# A nanobody against a helical face of an Actinomycetota protein

An aspartate stood out on this target, a negative charge on a helix right beside a patch of valine, leucine and isoleucine. The target was an unannotated protein from Actinomycetota, possibly a single domain of it, and the binder was a nanobody. All structures and effects here came from computer prediction, and none was confirmed by experiment.

Target: MPGWRPLFVTDDEGTAGTLGDVASLRLFARAREIAGTGAADVPGATVDEVVAEAVRRFGPDFAELLASCRIWLNGEAVSGSTAVTDKDEVAVLPPVSGGCR

Starting nanobody: EVQLVESGGGLVQPGGSLRLSCAASGSIGSVLQEAWYRQAPGKGRELVAGIRSDGRTTYADSVKGRFTISRDNAKNTLYLQMNSLRPEDTAVYYCAFLVHDRVTKRFYYYWGQGTLVTVSS

This is the structural model for those sequences.
Amino acid sequence: MPGWRPLFVTDDEGTAGTLGDVASLRLFARAREIAGTGAADVPGATVDEVVAEAVRRFGPDFAELLASCRIWLNGEAVSGSTAVTDKDEVAVLPPVSGGCR
Amino acid sequence: EVQLVESGGGLVQPGGSLRLSCAASGSIGSVLQEAWYRQAPGKGRELVAGIRSDGRTTYADSVKGRFTISRDNAKNTLYLQMNSLRPEDTAVYYCAFLVHDRVTKRFYYYWGQGTLVTVSS
């Protein structure tokens, strides 16, 4: 994966790779397949920001899947404007086979 | 719902310039990110340039210094200024918007239909 994300990270003086303002992103099923990973650290202070960063990192096939996905924070459904911290886990949950027609 | 219409593509000689436009109409919720992608024949779509709602921009290494993404919020129009065009820039260019819909509470990714840019002598 290219390391071109420096324009994506907030302008906070480039602390040595410390991702203090990143959330833990968990990816399941089709989202995991498209992203090529089940977990990533993604910068963002809200669920909206985390999702936008994930789209930029994982590309348009991931972005198109989102309309059918649920987004959870720490195992609970939340709105996109919900604040997140580096102790939080944001999950992208596409429908399973036969589960979302 | 957001509808996106690209324009400004065409045939241009190497070294030339084009400006692409993407006019957006309709919107429910927040536009989180706007981008230009391109797809050359036989290849997947690749990100060319993006702009976030806070104005931060990003560029593919292959276009940095030659292309400029910008937005006119009053006209709901996204632009890509392409200078010093090269044959390898030949592709169909698509605009895309990431929107968080406040009514459905889902994230949608909208695409335009594309505009062809051909760089050839």

Residues were numbered sequentially along each chain, without an antibody numbering scheme. The aspartate was target Asp48, met by the binder's Leu32 in CDR1 and His100 in CDR3. Binder Phe107 lay against the nonpolar patch, while Tyr109 and the framework residues Tyr37 and Trp111 covered the area around target Pro60. All mutations were in the binder, and each mutant was compared with its parent, the best design up to that point.

## Around Asp48

The CDR3 mutation p.His100Phe was predicted to be strongly deleterious. His100 had formed a hydrogen bond with target Asp48, and the mutant could not be placed on the target with confidence. Phenylalanine has no side-chain donor, so it probably left the carboxylate without a partner there.

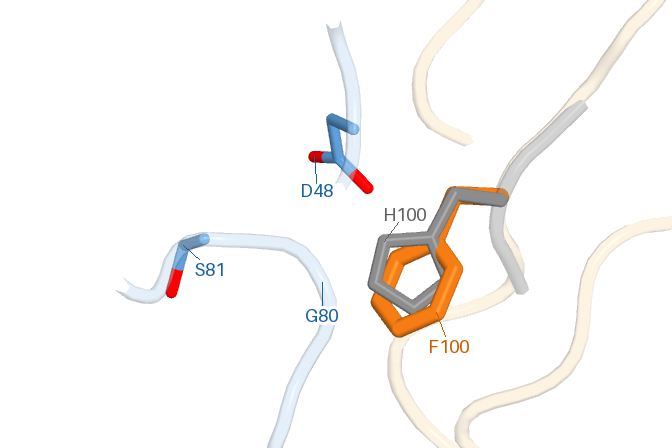
p.His100Phe overlaid on the parent's pose near target Asp48, Gly80 and Ser81, with the old side chain gray, the new one orange and target residues blue. Dashes in these pictures mark polar contacts in a single prediction; some don't hold up in repeat predictions, and the text doesn't count them.

Predicted binding was also greatly reduced by p.Thr58His + p.His100Phe + p.Tyr109Ile, which gave no reliable complex. In the parent, Thr58 in CDR2 had grazed target Arg56, and Tyr109 had rested on target Val55, Pro60 and Ala63. Since p.His100Phe was damaging alone, little could be learned about the other two mutations.

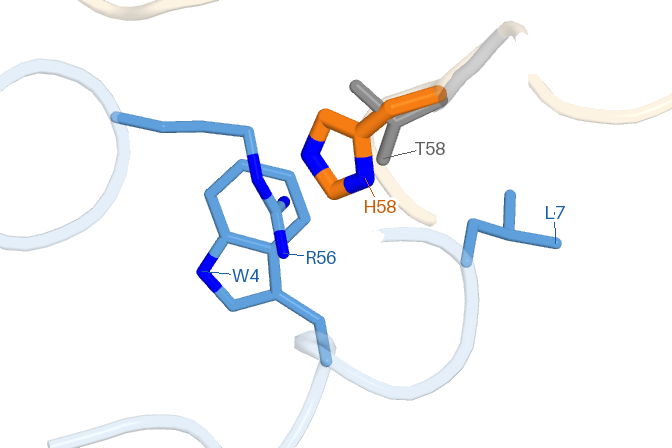
p.Thr58His overlaid on the parent's pose, with target Trp4, Leu7 and Arg56.

In CDR1, p.Leu32Phe was predicted to destabilize the complex severely. Leu32 had leaned against target Asp48, and no dependable arrangement emerged with phenylalanine. The larger, rigid ring may have fitted poorly against the helix.

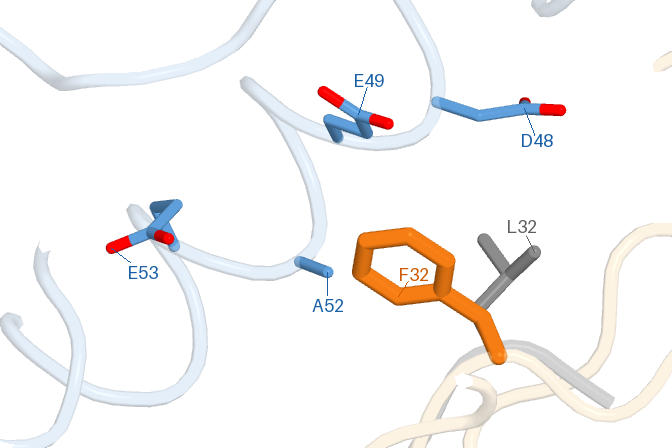
p.Leu32Phe overlaid on the parent's pose, with target Asp48, Glu49, Ala52 and Glu53.

The mutation p.His100Arg was expected to enhance affinity. The histidine's hydrogen bond gave way to a salt bridge with target Asp48, and the arginine also lay against Asp48 and Gly80 as the binder repositioned. A long, positively charged side chain plausibly suited the carboxylate better than a mostly neutral ring. This mutant became the parent.

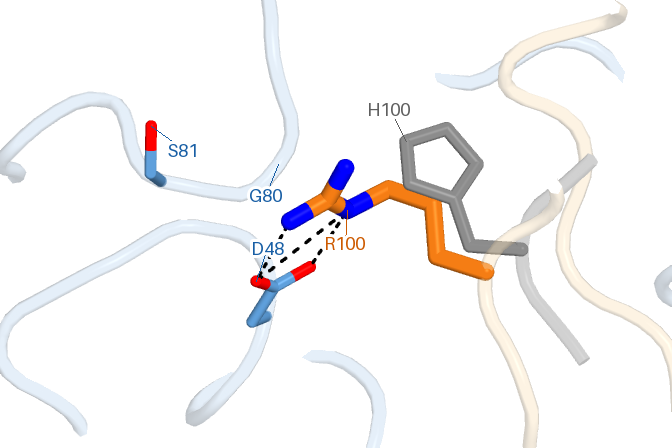
p.His100Arg with target Asp48, Gly80 and Ser81.

## The nonpolar patch and its borders

Predicted binding was reduced by p.Phe107Leu in CDR3. The phenylalanine had touched target Asp48, Val51, Leu66 and Ile71, and its backbone was hydrogen-bonded to that of Ala67. Leucine kept the backbone bond, Val51 and Leu66 but lost Asp48 and Ile71, suggesting that it was too short to fill the site. The binder also moved, bringing its Thr58 against target Arg56.

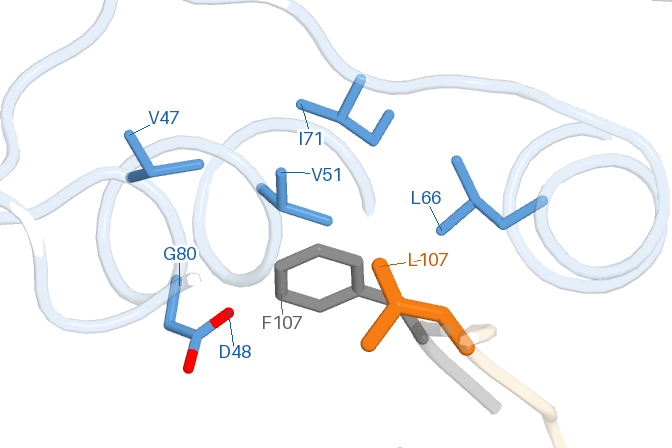
p.Phe107Leu with target Asp48, Val51, Leu66 and Ile71.

Further along CDR3, p.Tyr109Leu was predicted to be neutral. Tyrosine had covered target Val55 and Ala63, whereas leucine, in a shifted complex, met Pro60, Ala63 and Glu64. One set of packing contacts apparently substituted for another, and the parent was retained.

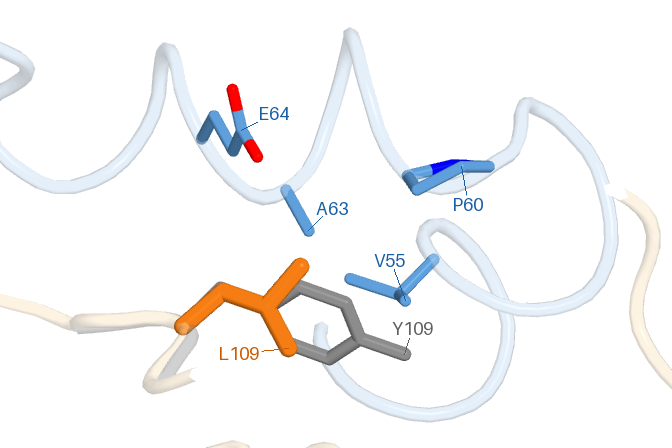
p.Tyr109Leu with target Val55, Pro60, Ala63 and Glu64.

The combination p.Arg52Glu + p.Gly55His + p.Arg100His was expected to reduce affinity sharply. No trustworthy complex was obtained. In CDR2, Arg52 had formed a salt bridge with target Glu53 while lying near the like-charged Arg56, and Gly55 had no consistent contact. Glutamate facing Glu53 and the loss of Arg100's salt bridge to target Asp48 were both plausible causes, but the mutant did not separate them.

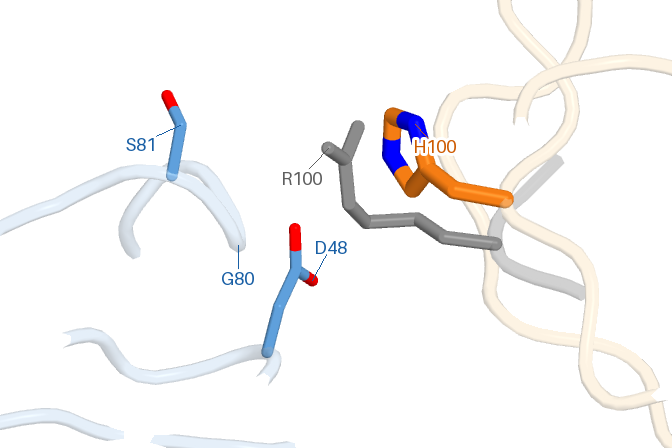
p.Arg100His overlaid on the parent's pose, with target Asp48, Gly80 and Ser81.

The mutant p.Thr58Leu + p.Arg100Lys + p.Phe107Ile was predicted to be highly deleterious, and its position on the target was uncertain. Thr58 had only brushed target Arg56. Lysine kept the charge facing target Asp48 but lacked arginine's broad guanidinium group, and isoleucine removed the ring from the nonpolar patch. Any of the three could have contributed.

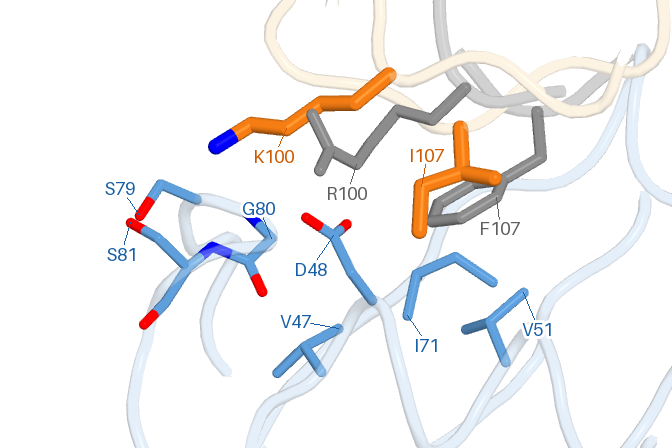
p.Phe107Ile + p.Arg100Lys with target Asp48, Val51, Ile71 and Gly80.

With p.Arg106Thr in CDR3, predicted binding fell steeply. Arg106 had hydrogen-bonded to the backbone of target Ala67 and Cys69, despite the nearby positive charge of Arg70. The mutant found no convincing placement, perhaps because a short, branched side chain could not reach across this edge of the site.

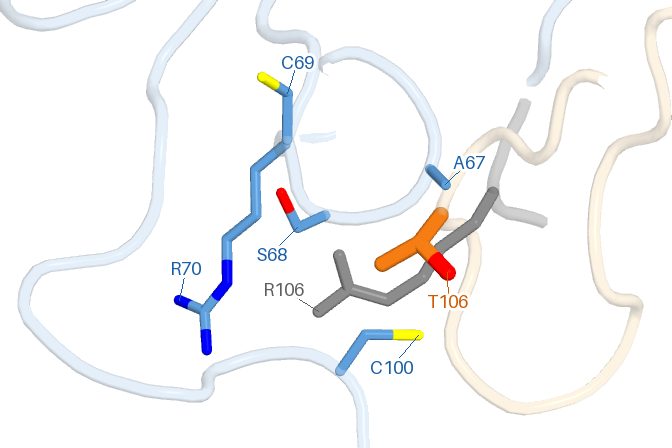
p.Arg106Thr with target Ala67, Ser68, Cys69 and Arg70.

The mutation p.Phe107Tyr was predicted to stabilize the complex. Although the binder moved, the ring kept its contacts with target Asp48, Val51, Leu66 and Ile71, and the backbone bond to Ala67 survived. The added hydroxyl formed a hydrogen bond with Asp48, so tyrosine appeared to satisfy both the nonpolar patch and its charged rim. It joined Arg100 in the new parent.

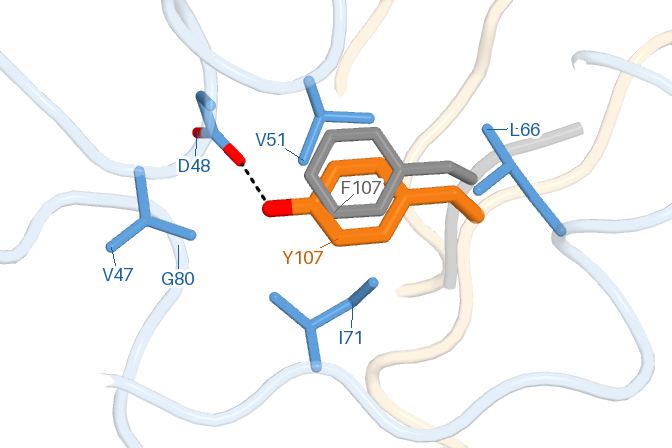
p.Phe107Tyr with target Asp48, Val51, Leu66 and Ile71.

## Along the helix from Asp48 to Arg56

A large loss of affinity was expected from p.Leu32Tyr + p.Leu98Ile + p.Tyr109Thr. In the parent, Leu32 had contacted target Asp48, Leu98 in CDR3 had contacted Ala52 and Val55, and Tyr109 had contacted Val55 and Ala63. The mutant had no well-defined binding mode. The ring at position 32 recalled p.Leu32Phe, but reshaping the cover over Val55 could also have mattered.

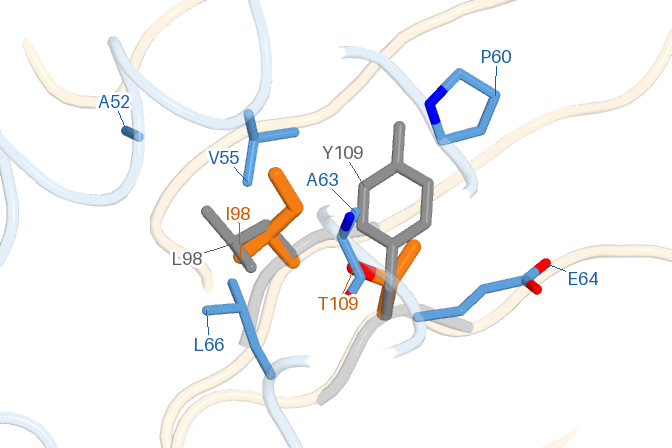
p.Tyr109Thr + p.Leu98Ile overlaid on the parent's pose, with target Ala52, Val55, Pro60 and Ala63.

In CDR2, p.Arg52Gln was predicted to destabilize the complex greatly, leaving no credible model of it. The contacts did not explain this, because in this parent Arg52 merely sat near the like-charged target Arg56. Its salt bridge to target Glu53 in earlier parents hinted that the positive charge was still useful.

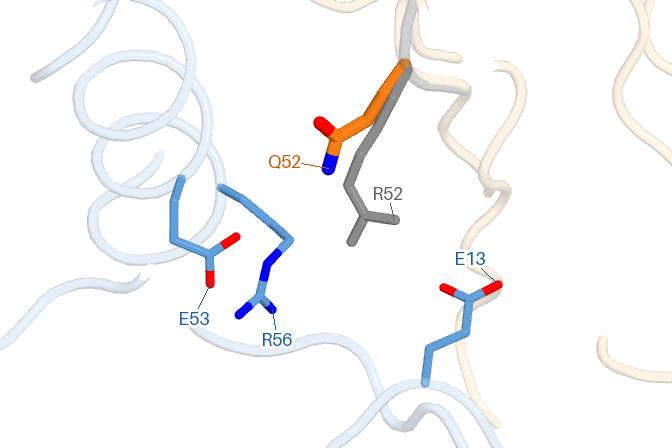
p.Arg52Gln overlaid on the parent's pose, with target Glu13, Glu53 and Arg56.

Predicted binding was much reduced for p.Leu32Asn + p.Gln33Val + p.Thr58Tyr. Asn32 still touched target Asp48, but Val33 in CDR1 only rested on Ala52, where glutamine had hydrogen-bonded to the backbone. Tyr58 reached target Arg56, whereas threonine had skimmed Glu13. As the binder shifted, Leu98 lost its packing against target Ala52 and Arg100 its packing against Asp48. The new contacts seemingly failed to offset these losses, which could not be assigned to one mutation.

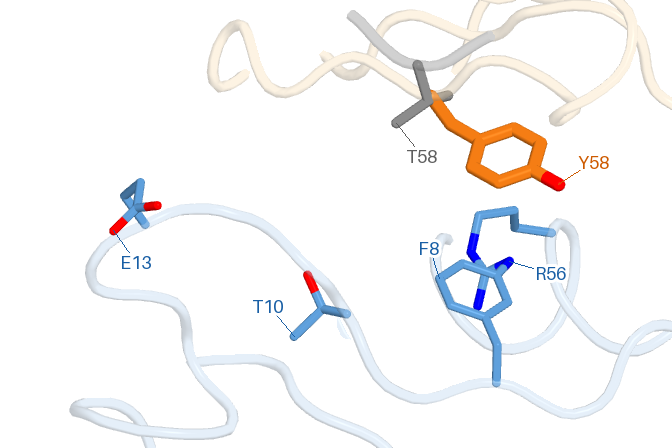
p.Thr58Tyr with target Phe8, Thr10, Glu13 and Arg56.

## The CDR3 contact surface

The mutation p.Arg106Phe left predicted binding essentially unchanged, and Arg106 was kept. In this parent the arginine had hydrogen-bonded to the backbone of target Ala67 and Ser68, while phenylalanine lay against Cys69 instead. Taken with the threonine result in an earlier parent, this suggested that size mattered more here than charge.

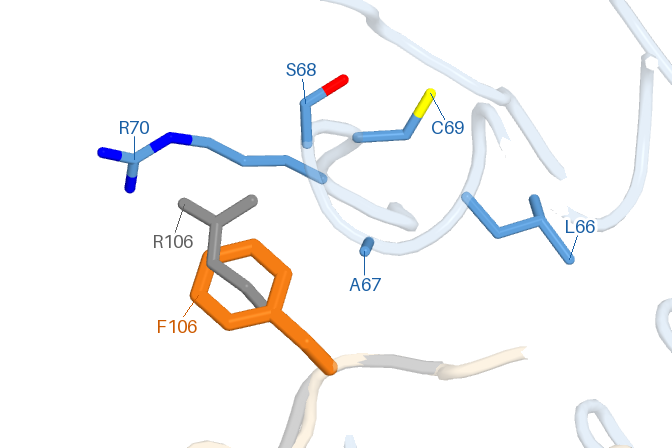
p.Arg106Phe with target Ala67, Ser68, Cys69 and Arg70.

The substitution p.Tyr109Lys was predicted to be severely deleterious. Tyrosine had covered target Val55 and Ala63, and with lysine the binder could not be reliably positioned. Since leucine had been tolerated, the position probably needed nonpolar bulk, and a charge was unwelcome even with target Glu64 nearby.

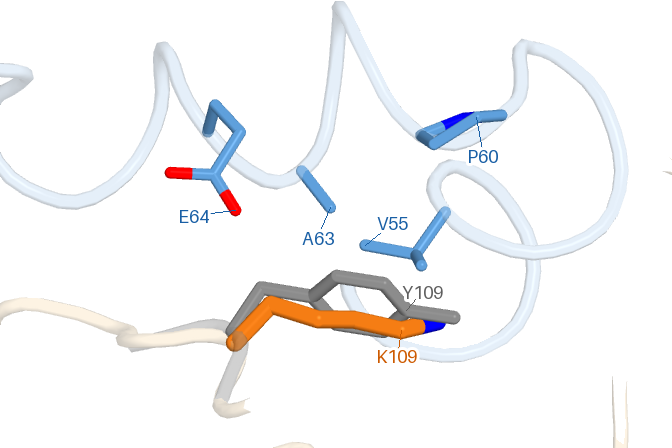
p.Tyr109Lys with target Val55, Pro60, Ala63 and Glu64.

Affinity was expected to drop sharply with p.Tyr107Arg, for which no convincing complex formed. The mutation removed the ring from target Val51, Leu66 and Ile71 and the hydroxyl from Asp48. Arginine could in principle pair with Asp48, but burying its charge in the nonpolar patch was probably too costly.

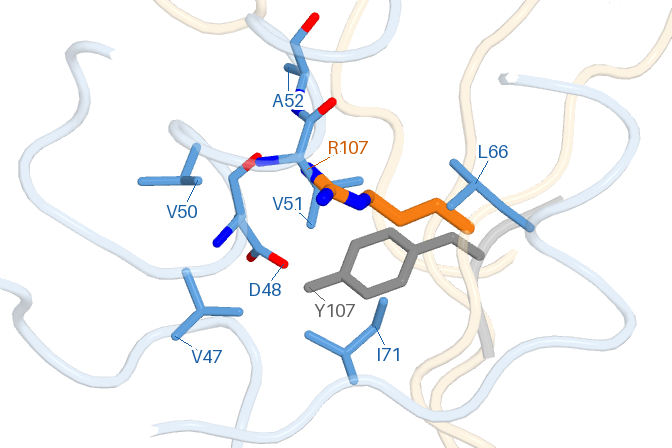
p.Tyr107Arg overlaid on the parent's pose, with target Asp48, Val51, Leu66 and Ile71.

## The Arg56 flank and the Asp48 rim

The mutant p.Gln33Trp + p.Asp54Asn + p.Thr58Asp was predicted to be beneficial. Trp33 gave up glutamine's hydrogen bond to the backbone of target Ala52 and settled against Arg56, as did the binder's Arg52. Position 54 in CDR2 had no lasting contact before or after, and position 58 moved from grazing target Glu13 to grazing Arg56. An indole and a nearby carboxylate both suit an arginine, but no mutation was tested alone. All three were carried forward.

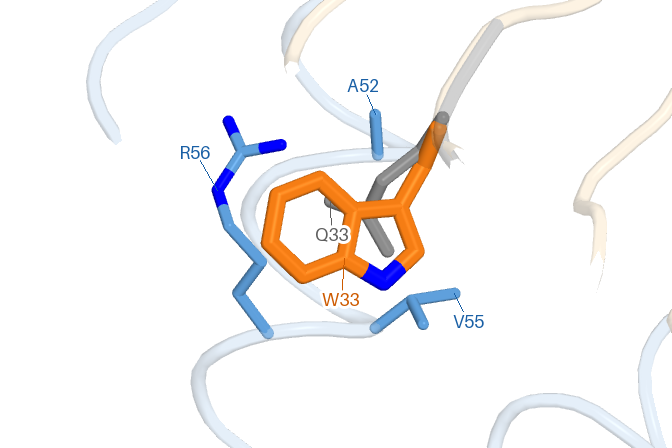
p.Gln33Trp with target Ala52, Val55 and Arg56.

The combination p.Leu32Ala + p.Trp33Ser + p.Tyr107Lys was predicted to destabilize the complex heavily, and its binding mode was unresolved. It shortened the side chains that had met target Asp48 and Arg56 and put a charge where Tyr107 had filled the nonpolar patch. The result echoed p.Tyr107Arg, though the separate effects were unknown.

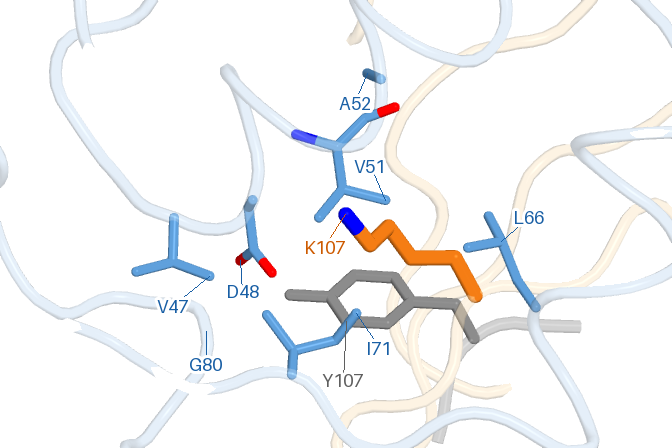
p.Tyr107Lys overlaid on the parent's pose, with target Asp48, Val51, Leu66 and Ile71.

## The interface as a whole

The best design carried p.Gln33Trp + p.Asp54Asn + p.Thr58Asp + p.His100Arg + p.Phe107Tyr. Its interface was modelled with confidence, and its predicted binding was greatly improved over the start.

Final nanobody: EVQLVESGGGLVQPGGSLRLSCAASGSIGSVLWEAWYRQAPGKGRELVAGIRSNGRTDYADSVKGRFTISRDNAKNTLYLQMNSLRPEDTAVYYCAFLVRDRVTKRYYYYWGQGTLVTVSS

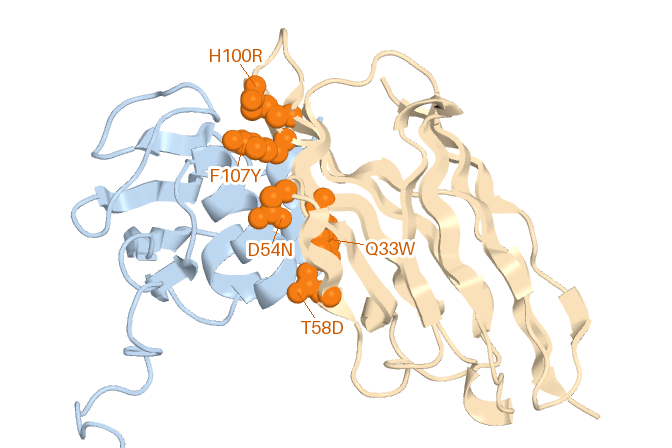
The final complex, with the target pale blue, the binder pale orange and side chains that differ from the start shown as orange spheres.

The predictions favored a binder that engaged target Asp48 with a salt bridge from Arg100 and a hydrogen bond from Tyr107, with Leu32 alongside. Position 107 did best with an aromatic ring spanning target Val51, Leu66 and Ile71, while its backbone paired with Ala67. Binder Leu98, Tyr109, Tyr37 and Trp111 covered the target surface from Ala52 and Val55 to Pro60 and Glu64, and leucine could stand in at 109. Position 106 accepted a large side chain, either arginine or phenylalanine. On the other flank, binder Arg52 paired with target Glu53, and Trp33 against target Arg56 was favored as part of a set with Asn54 and Asp58.

The predictions disfavored phenylalanine at binder positions 32 and 100, leucine at 107, threonine at 106, the loss of arginine at 52, and a positive charge at 107 or 109, where the target offered mainly nonpolar surface.